# Side-chain swaps in a minibinder against a Luteibacter MarR regulator

A proline in a loop of the target sat in the middle of the binding site, with acidic helix residues to one side and valine-rich strands to the other. The target was a DNA-binding transcriptional regulator of the MarR family from Luteibacter, possibly a single domain of it, and the binder was a 64-residue helical minibinder. Every structure and every effect on binding here came from computation, and none was measured.

Target sequence: MQTRNQFCNCFAARQAARALTRVYERHLAPSGLTSSQFSILVAIDDVPGIGIRELSDELVMDRTSLVRALQPLQRDGLVAVSVAGADSRQKVYVLTPAGVARLEQASPLWEQAQAEFVERFGGDDAAAGAREAFHRMSRFD

Starting binder: DWYEIRKPLARKMAAVLYENRESMSEEDRDEFVRLMRAYARSGKINEELAQQLEDILERIEAAQ

A model of the two together, with the target as the first chain:
């Protein structure tokens, strides 16, 4: 029996995101990072000196939510910011040595979460197909 | 190429940016931002871009 919610693409995506978040955060728990915090650190590690606009686009987060999420990472000494640029007082972000160390601690835990997803979802090809579908949705604007 | 090329360079970029987070010439910052954007757009970083990044990072480090 399919309810209106079971047919709704948006509701299905939100269910999947909540369920996956629980899986990943269980694996990440020893690092002290939430799933969101891990993704933020990775995005900054990938592009040192990234600004808020580019980081917001990469994470598909509104700017207000991202600024709030960055605050504890800065407070805990994992992320540093500088005022750089002739055109504006825009902040750029970089991982501190402590942030790099925390990400290195978290990375093998994230790999365990990745492996669980692949196993439960039916192998590498199935998992890649799911990932491509999610990426396509994230490009909706 | 993340583990072999991009990661080592990205980590050096991070260290230099962190060490110079309070002071950097406008010219060096503008060049670094240009190179950073090229780095971000590259699916596979080429040797020319890597050398340009190393050159600017050495200049920034020396200015300390």
């Amino acid at each position: 029996m399919q309810t209106r919610n079971q047919f709704c693409n948006c509701f299905a995506a939100r269910q999947a995101a909540r369920a996956l978040t629980r899986v990943y955060e269980r694996h990440l728990a020893p690092s002290g990072l939430t799933s969101s915090q891990f993704s933020i650190l990775v995005a900054i590690d990938d592009v040192p000196g990234i600004g808020i606009r580019e980081l917001s686009d990469e994470l598909v987060m509104d700017r207000t939510s991202l600024v709030r999420a960055l605050q504890p990472l800065q407070r805990d000494g994992l992320v540093a910011v500088s005022v750089a640029g002739a055109d504006s007082r825009q902040k750029v972000y970089v991982l501190t040595p402590a942030g790099v160390a925390r990400l290195e601690q978290a990375s093998p835990l994230w790999e365990q979460a990745q492996a669980e997803f692949v196993e439960r979802f039916g192998g590498d090809d199935a998992a890649a197909g799911a990932r491509e579908a999610f990426h396509r949705m994230s490009r909706f604007d | 190429d993340w583990y072999e090329i991009r990661k080592p360079l990205a980590r050096k970029m991070a260290a230099v940016l962190y060490e110079n987070r309070e002071s950097m010439s406008e010219e060096d910052r503008d060049e670094f931002v240009r190179l950073m954007r090229a780095y971000a757009r590259s699916g596979k970083i080429n040797e020319e871009l890597a050398q340009q990044l190393e050159d600017i990072l050495e200049r920034i480090e020396a200015a300390q």

The binder's first two helices straddled that proline, the target's Pro48. Each candidate was built on the baseline, the best design up to that point, and compared with it.

## Lys7His

The binder's Lys7, in helix 1, formed a salt bridge with the target's Glu104. The model suggested that Lys7His left affinity far lower than before. The candidate could not be placed reliably on the target. Histidine is shorter than lysine and mostly uncharged at neutral pH, so it probably served this acidic patch poorly.

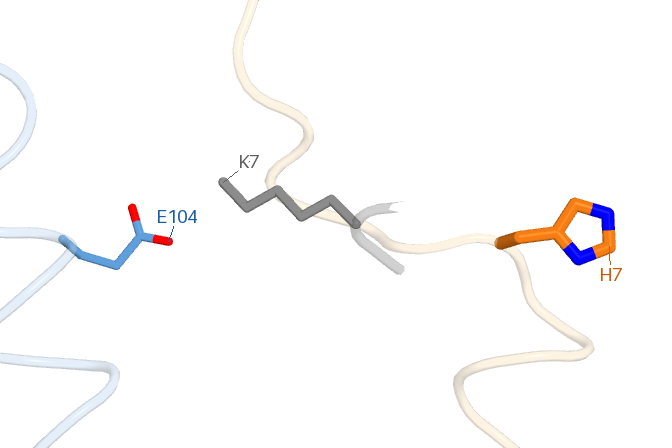
Lys7His laid onto the baseline's pose near the target's Glu104, with the old side chain gray, the new one orange and target residues blue. Each close-up shows one of several predicted models, with close polar atoms joined by dashes; the description keeps to bonds found in a majority of the models.

## Arg37Lys + Leu57Ala

The binder's Arg37, in helix 2, paired with the target's Glu54, while Leu57 in helix 3 had no lasting contact with the target. Together, the swaps were a predicted improvement and became the new baseline.

Lys37 kept the salt bridge and also lay against Glu54, and Ala57 stayed out of the interface. The binder's Tyr18 gained the target's Val94, while its Met13 and Leu17 left Pro48 and its Met36 left Gly49. Lysine may have fitted the glutamate more snugly, but neither swap was tested alone.

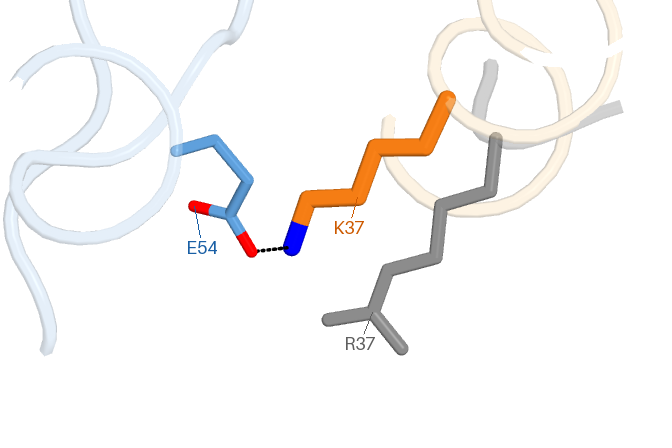
Arg37Lys beside the target's Glu54.

## Ala10Tyr

In helix 1, the binder's Ala10 rested on the target's Pro48. Introduced into this binder, Ala10Tyr was a large setback for predicted binding. The tyrosine touched both Pro48 and Asp46, but the binder's Met36 lost the target's Val47. The bulky ring probably kept the helices from settling around the loop.

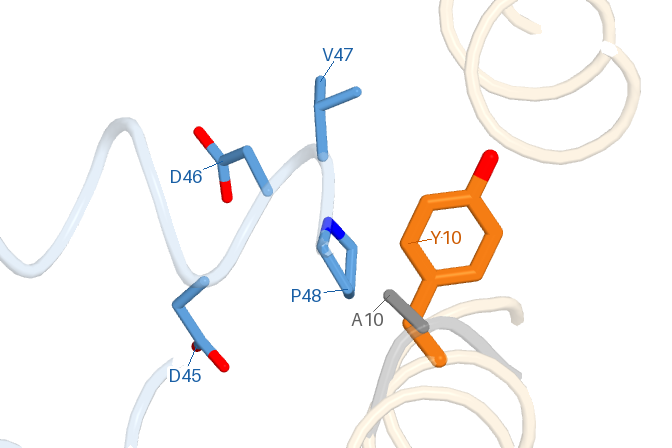
Ala10Tyr with the target's Asp45, Asp46, Val47 and Pro48.

## Ala14Ile

One turn along, the binder's Ala14 also met the target's Pro48. With Ala14Ile, computed affinity was greatly diminished against the baseline. Isoleucine reached the target's Asp45 as well as Pro48, yet the binder's Ala10 came off Pro48, and its Arg11 and Lys37 lost packing against Asp45 and Glu54, respectively. A branched side chain seemed too large for such a close approach.

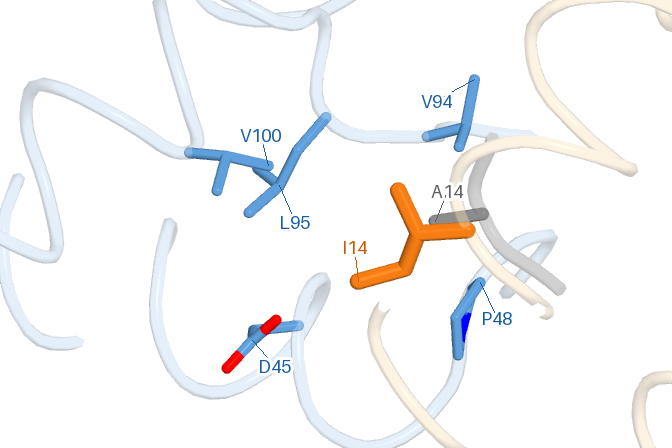
Ala14Ile among the target's Asp45, Pro48, Val94, Leu95 and Val100.

## Phe32Leu

The binder's Phe32, in helix 2, only grazed the target's Pro48. For binding, Phe32Leu was predicted to make the binder far inferior to the baseline, and no dependable bound arrangement emerged. So light a contact did not explain the loss. The ring may have supported the binder's own helices.

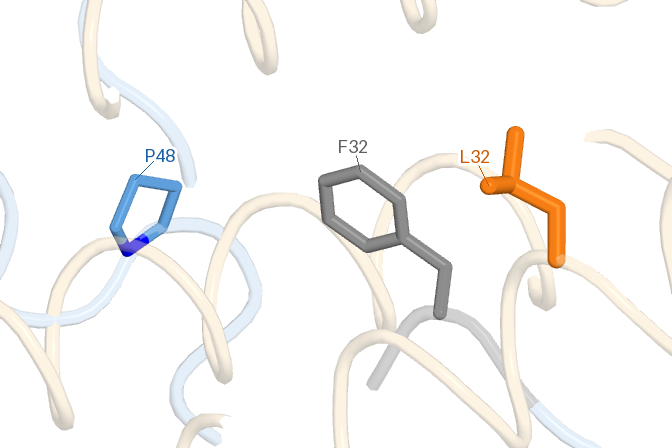
Phe32Leu laid onto the baseline's pose near the target's Pro48.

## Arg29Trp

The binder's Arg29, in helix 2, hydrogen-bonded to the backbone of the target's Val83 and leaned against Ala84. Introducing Arg29Trp lowered predicted affinity.

Tryptophan spread over the target's Ser82, Ala84 and Val92 without that hydrogen bond. The binder's Leu17 moved from Val94 to Pro48, and its Tyr3 picked up the target's Val42. Broader packing apparently did not repay the loss of a polar anchor at the strand's end.

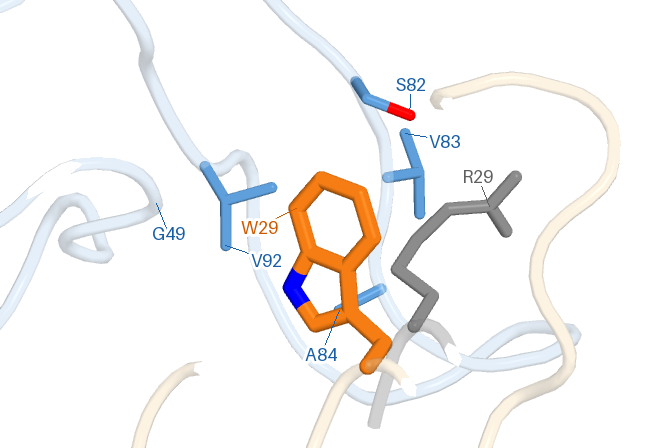
Arg29Trp with the target's Gly49, Ser82, Val83, Ala84 and Val92.

## Asp30Glu + Met36Leu

In helix 2, the binder's Asp30 hydrogen-bonded to the backbone of the target's Gly85, and Met36 lay against Val47 and Pro48. The model suggested that the two swaps left affinity much lower than before, and it found no convincing placement. Glutamate's extra length could have spoiled the hydrogen bond, or leucine could have fitted the loop less well than flexible methionine. The effects were not separable.

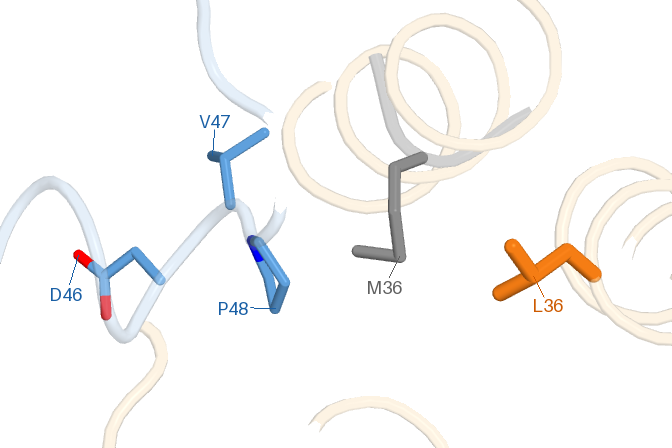
Met36Leu laid onto the baseline's pose beside the target's Asp46, Val47 and Pro48.

## Tyr3Phe + Arg6Pro

Near the start of helix 1, the binder's Tyr3 had no regular partner on the target, and Arg6 hydrogen-bonded to the backbone of the target's Asp46. The pair was computed to be a severe regression from the baseline, leaving the binder's position uncertain. Proline cannot donate that hydrogen bond and tends to disrupt helices, which made it the likelier cause, though the lost tyrosine hydroxyl could have contributed.

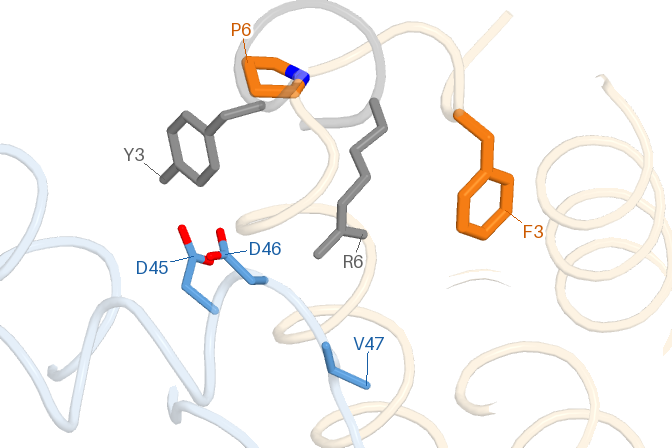
Tyr3Phe + Arg6Pro laid onto the baseline's pose near the target's Asp45, Asp46 and Val47.

## Arg6Asp + Glu26Val

The binder's Arg6 held the target's Asp46 backbone, while Glu26, in helix 2, touched the target's Ala86 and hydrogen-bonded to its backbone. Introduced together, these swaps were a setback for modelled binding.

Neither new residue kept hold of the target, and the binder repositioned. Its Ile5, Met13 and Leu17 met the target's Asp46, Pro48 and Ser82, respectively, while its Arg11 lost packing with Asp45 and Val100, and Met36 with Val47. Either missing hydrogen bond could have mattered, as could a new negative charge near the target's aspartates.

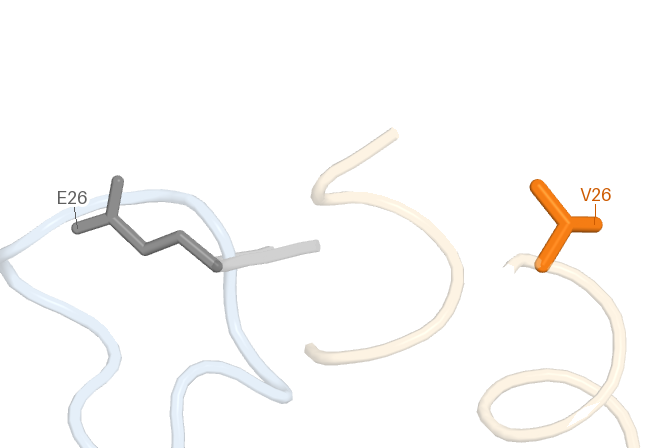
Glu26Val with the old binder laid onto the new pose, and no target residue close enough to draw.

## Lys7Val + Tyr18Trp

The binder's Lys7 paired with the target's Glu104, and Tyr18, farther along helix 1, covered Ala80, Val94, Thr96 and Pro97. With both swaps, predicted affinity was diminished against the baseline.

The binder sat differently. Val7 merely brushed the target's Asp45, and Trp18 lay over Ala80, Val81, Ser82 and Val94, away from Thr96 and Pro97. The binder's Arg21 gained hydrogen bonds to Ser82 and the Gly85 backbone, but its Ala10 left Pro48. The lost charge and the larger ring were both plausible causes.

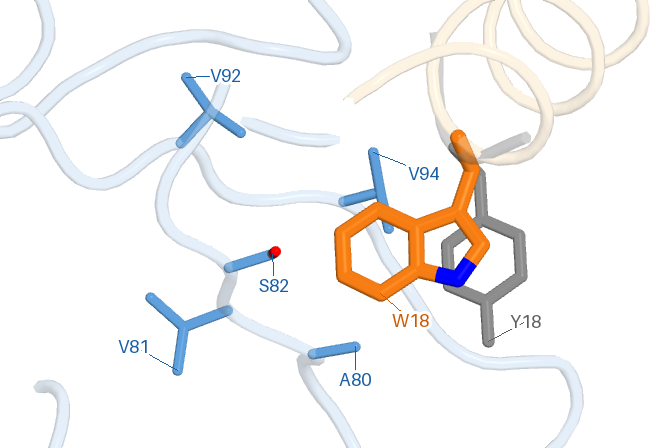
Tyr18Trp by the target's Ala80, Val81, Ser82, Val92 and Val94, with the old binder laid onto the new pose.

## Ile45Pro

The binder's Ile45 sat in the loop after helix 2, with no consistent target contact. Ile45Pro was expected to make the binder superior to the baseline, and it was carried forward. The proline did not engage the target either, so contacts offered no explanation. It may have stiffened the loop.

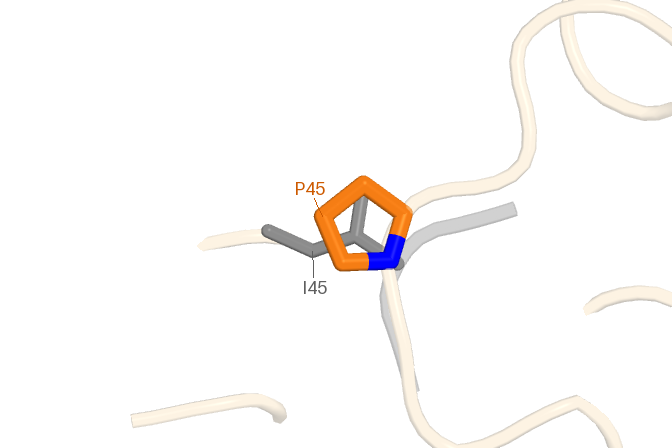
Ile45Pro, with no target residue near enough to draw.

## Val33Ile

The binder's Val33, in helix 2, lightly touched the target's Gly49 and Val92. Introducing Val33Ile lowered computed affinity. Isoleucine pressed against Gly49 but no longer touched Val92, and the binder's Tyr3 gained the target's Val42. The gap beside the glycine perhaps had no room for an extra carbon.

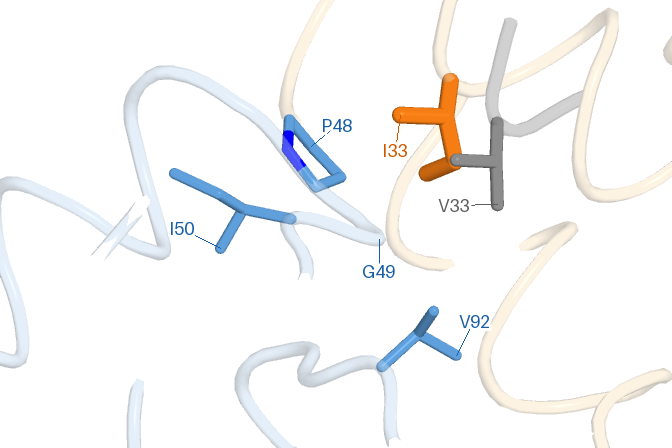
Val33Ile with the target's Pro48, Gly49, Ile50 and Val92.

## Ala14Asp

The binder's Ala14 still rested on the target's Pro48. The model suggested that Ala14Asp left affinity far lower than before.

Aspartate kept Pro48, touched the target's Leu95 and hydrogen-bonded to its backbone. The binder's Leu17 gained Pro48, and its Lys37 gained Val47 as Ala40 lost it. Burying a charge among nonpolar residues probably cost more than the hydrogen bond returned. Together with the isoleucine result, this pointed to a position that needed to stay small.

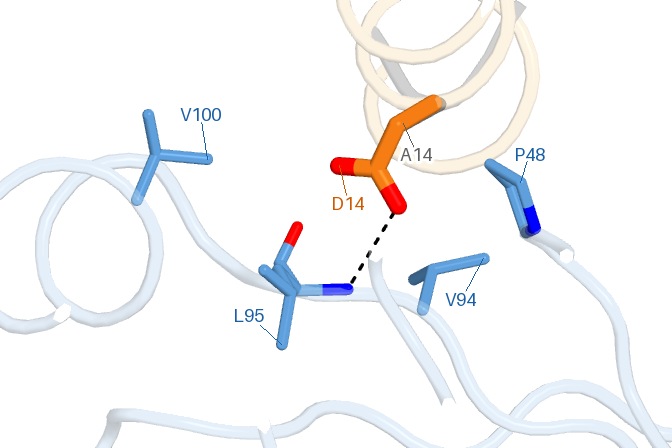
Ala14Asp among the target's Pro48, Val94, Leu95 and Val100.

## Tyr3Pro

In this baseline, the binder's Tyr3 lay against the target's Asp46. Tyr3Pro was a predicted regression. Proline did not keep that contact, and farther away the binder's Glu26 let go of the target's Ala86, and Ala40 of Val47. Losing the ring's support may have loosened the binder's seating.

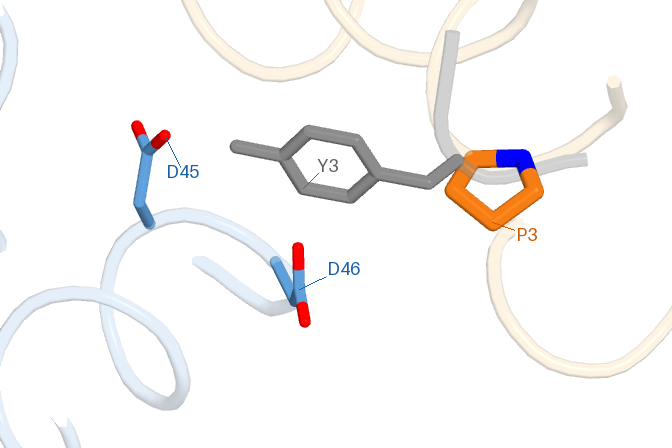
Tyr3Pro near the target's Asp45 and Asp46.

## Leu17Phe

The binder's Leu17, in helix 1, touched the target's Val94. Introduced into this binder, Leu17Phe was an improvement for predicted binding and became the baseline.

Phenylalanine spanned the target's Ser82 and Val94. The binder's Ala14 gained Val94 as Tyr18 gave it up. Its Lys7 formed salt bridges with the target's Asp45 and Asp46, while Arg6 lost one with Asp46 and Arg11 lost packing against Asp45. The flat ring likely covered the strand surface better than leucine had.

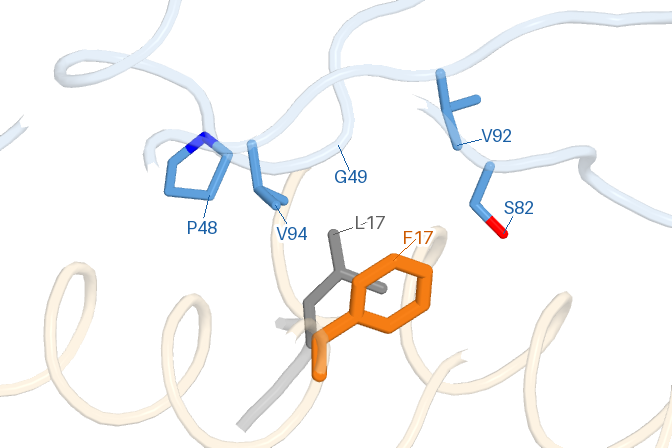
Leu17Phe with the target's Pro48, Gly49, Ser82, Val92 and Val94.

## Tyr3Pro alongside Phe17

With Phe17 in place, the binder's Tyr3 had no persistent target contact. Under Tyr3Pro, computed affinity stayed about level, and the baseline was kept. Proline also remained clear of the target. The swap's earlier cost therefore seemed tied to a baseline in which the tyrosine touched the target's Asp46.

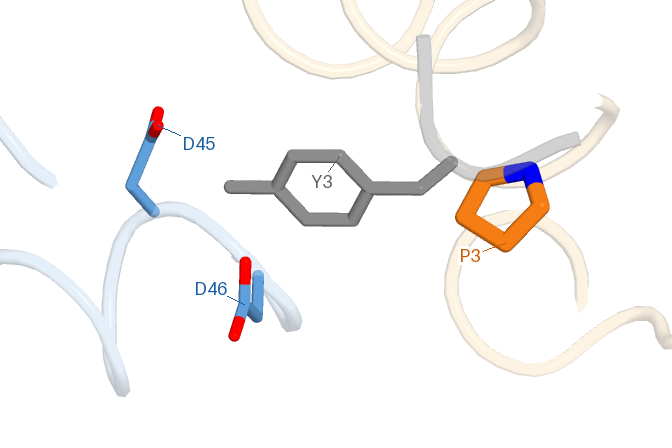
Tyr3Pro in the Phe17 binder, near the target's Asp45 and Asp46.

## What the predictions favored

The best design carried Leu17Phe + Arg37Lys + Ile45Pro + Leu57Ala. Its predicted binding was far better than that of the starting binder, and its interface was modelled with confidence.

Final binder: DWYEIRKPLARKMAAVFYENRESMSEEDRDEFVRLMKAYARSGKPNEELAQQLEDIAERIEAAQ

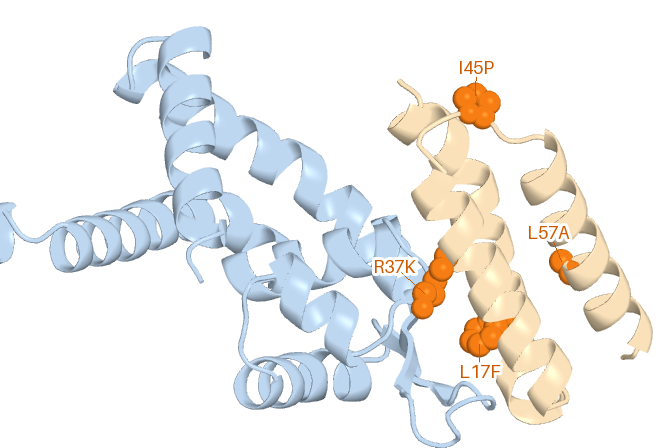
The final complex, with the target pale blue, the binder pale orange and side chains that differ from the start as orange spheres.

Around the target's Pro48 loop, the predictions favored a close nonpolar fit: alanine at binder positions 10 and 14 and valine at 33, with Met36 and Ala40 completing the contact. Over the target's strands they favored an aromatic ring at 17, next to Tyr18, which reached Ala80, Thr96 and Pro97.

Positive side chains met the acidic flanks. The binder's Lys7 paired with the target's Asp45 and Asp46, Arg11 with Asp45 and Glu104, and Lys37 and Arg41 with Glu54. The binder's Arg29 and Asp30 supplied hydrogen bonds to the target's backbone at Val83 and Gly85.

The predictions argued against added bulk at binder positions 10, 14 and 33, a buried charge at 14, loss of the charge at 7, trading Arg29's hydrogen bond for packing, and shrinking Phe32 despite its faint contact with the target.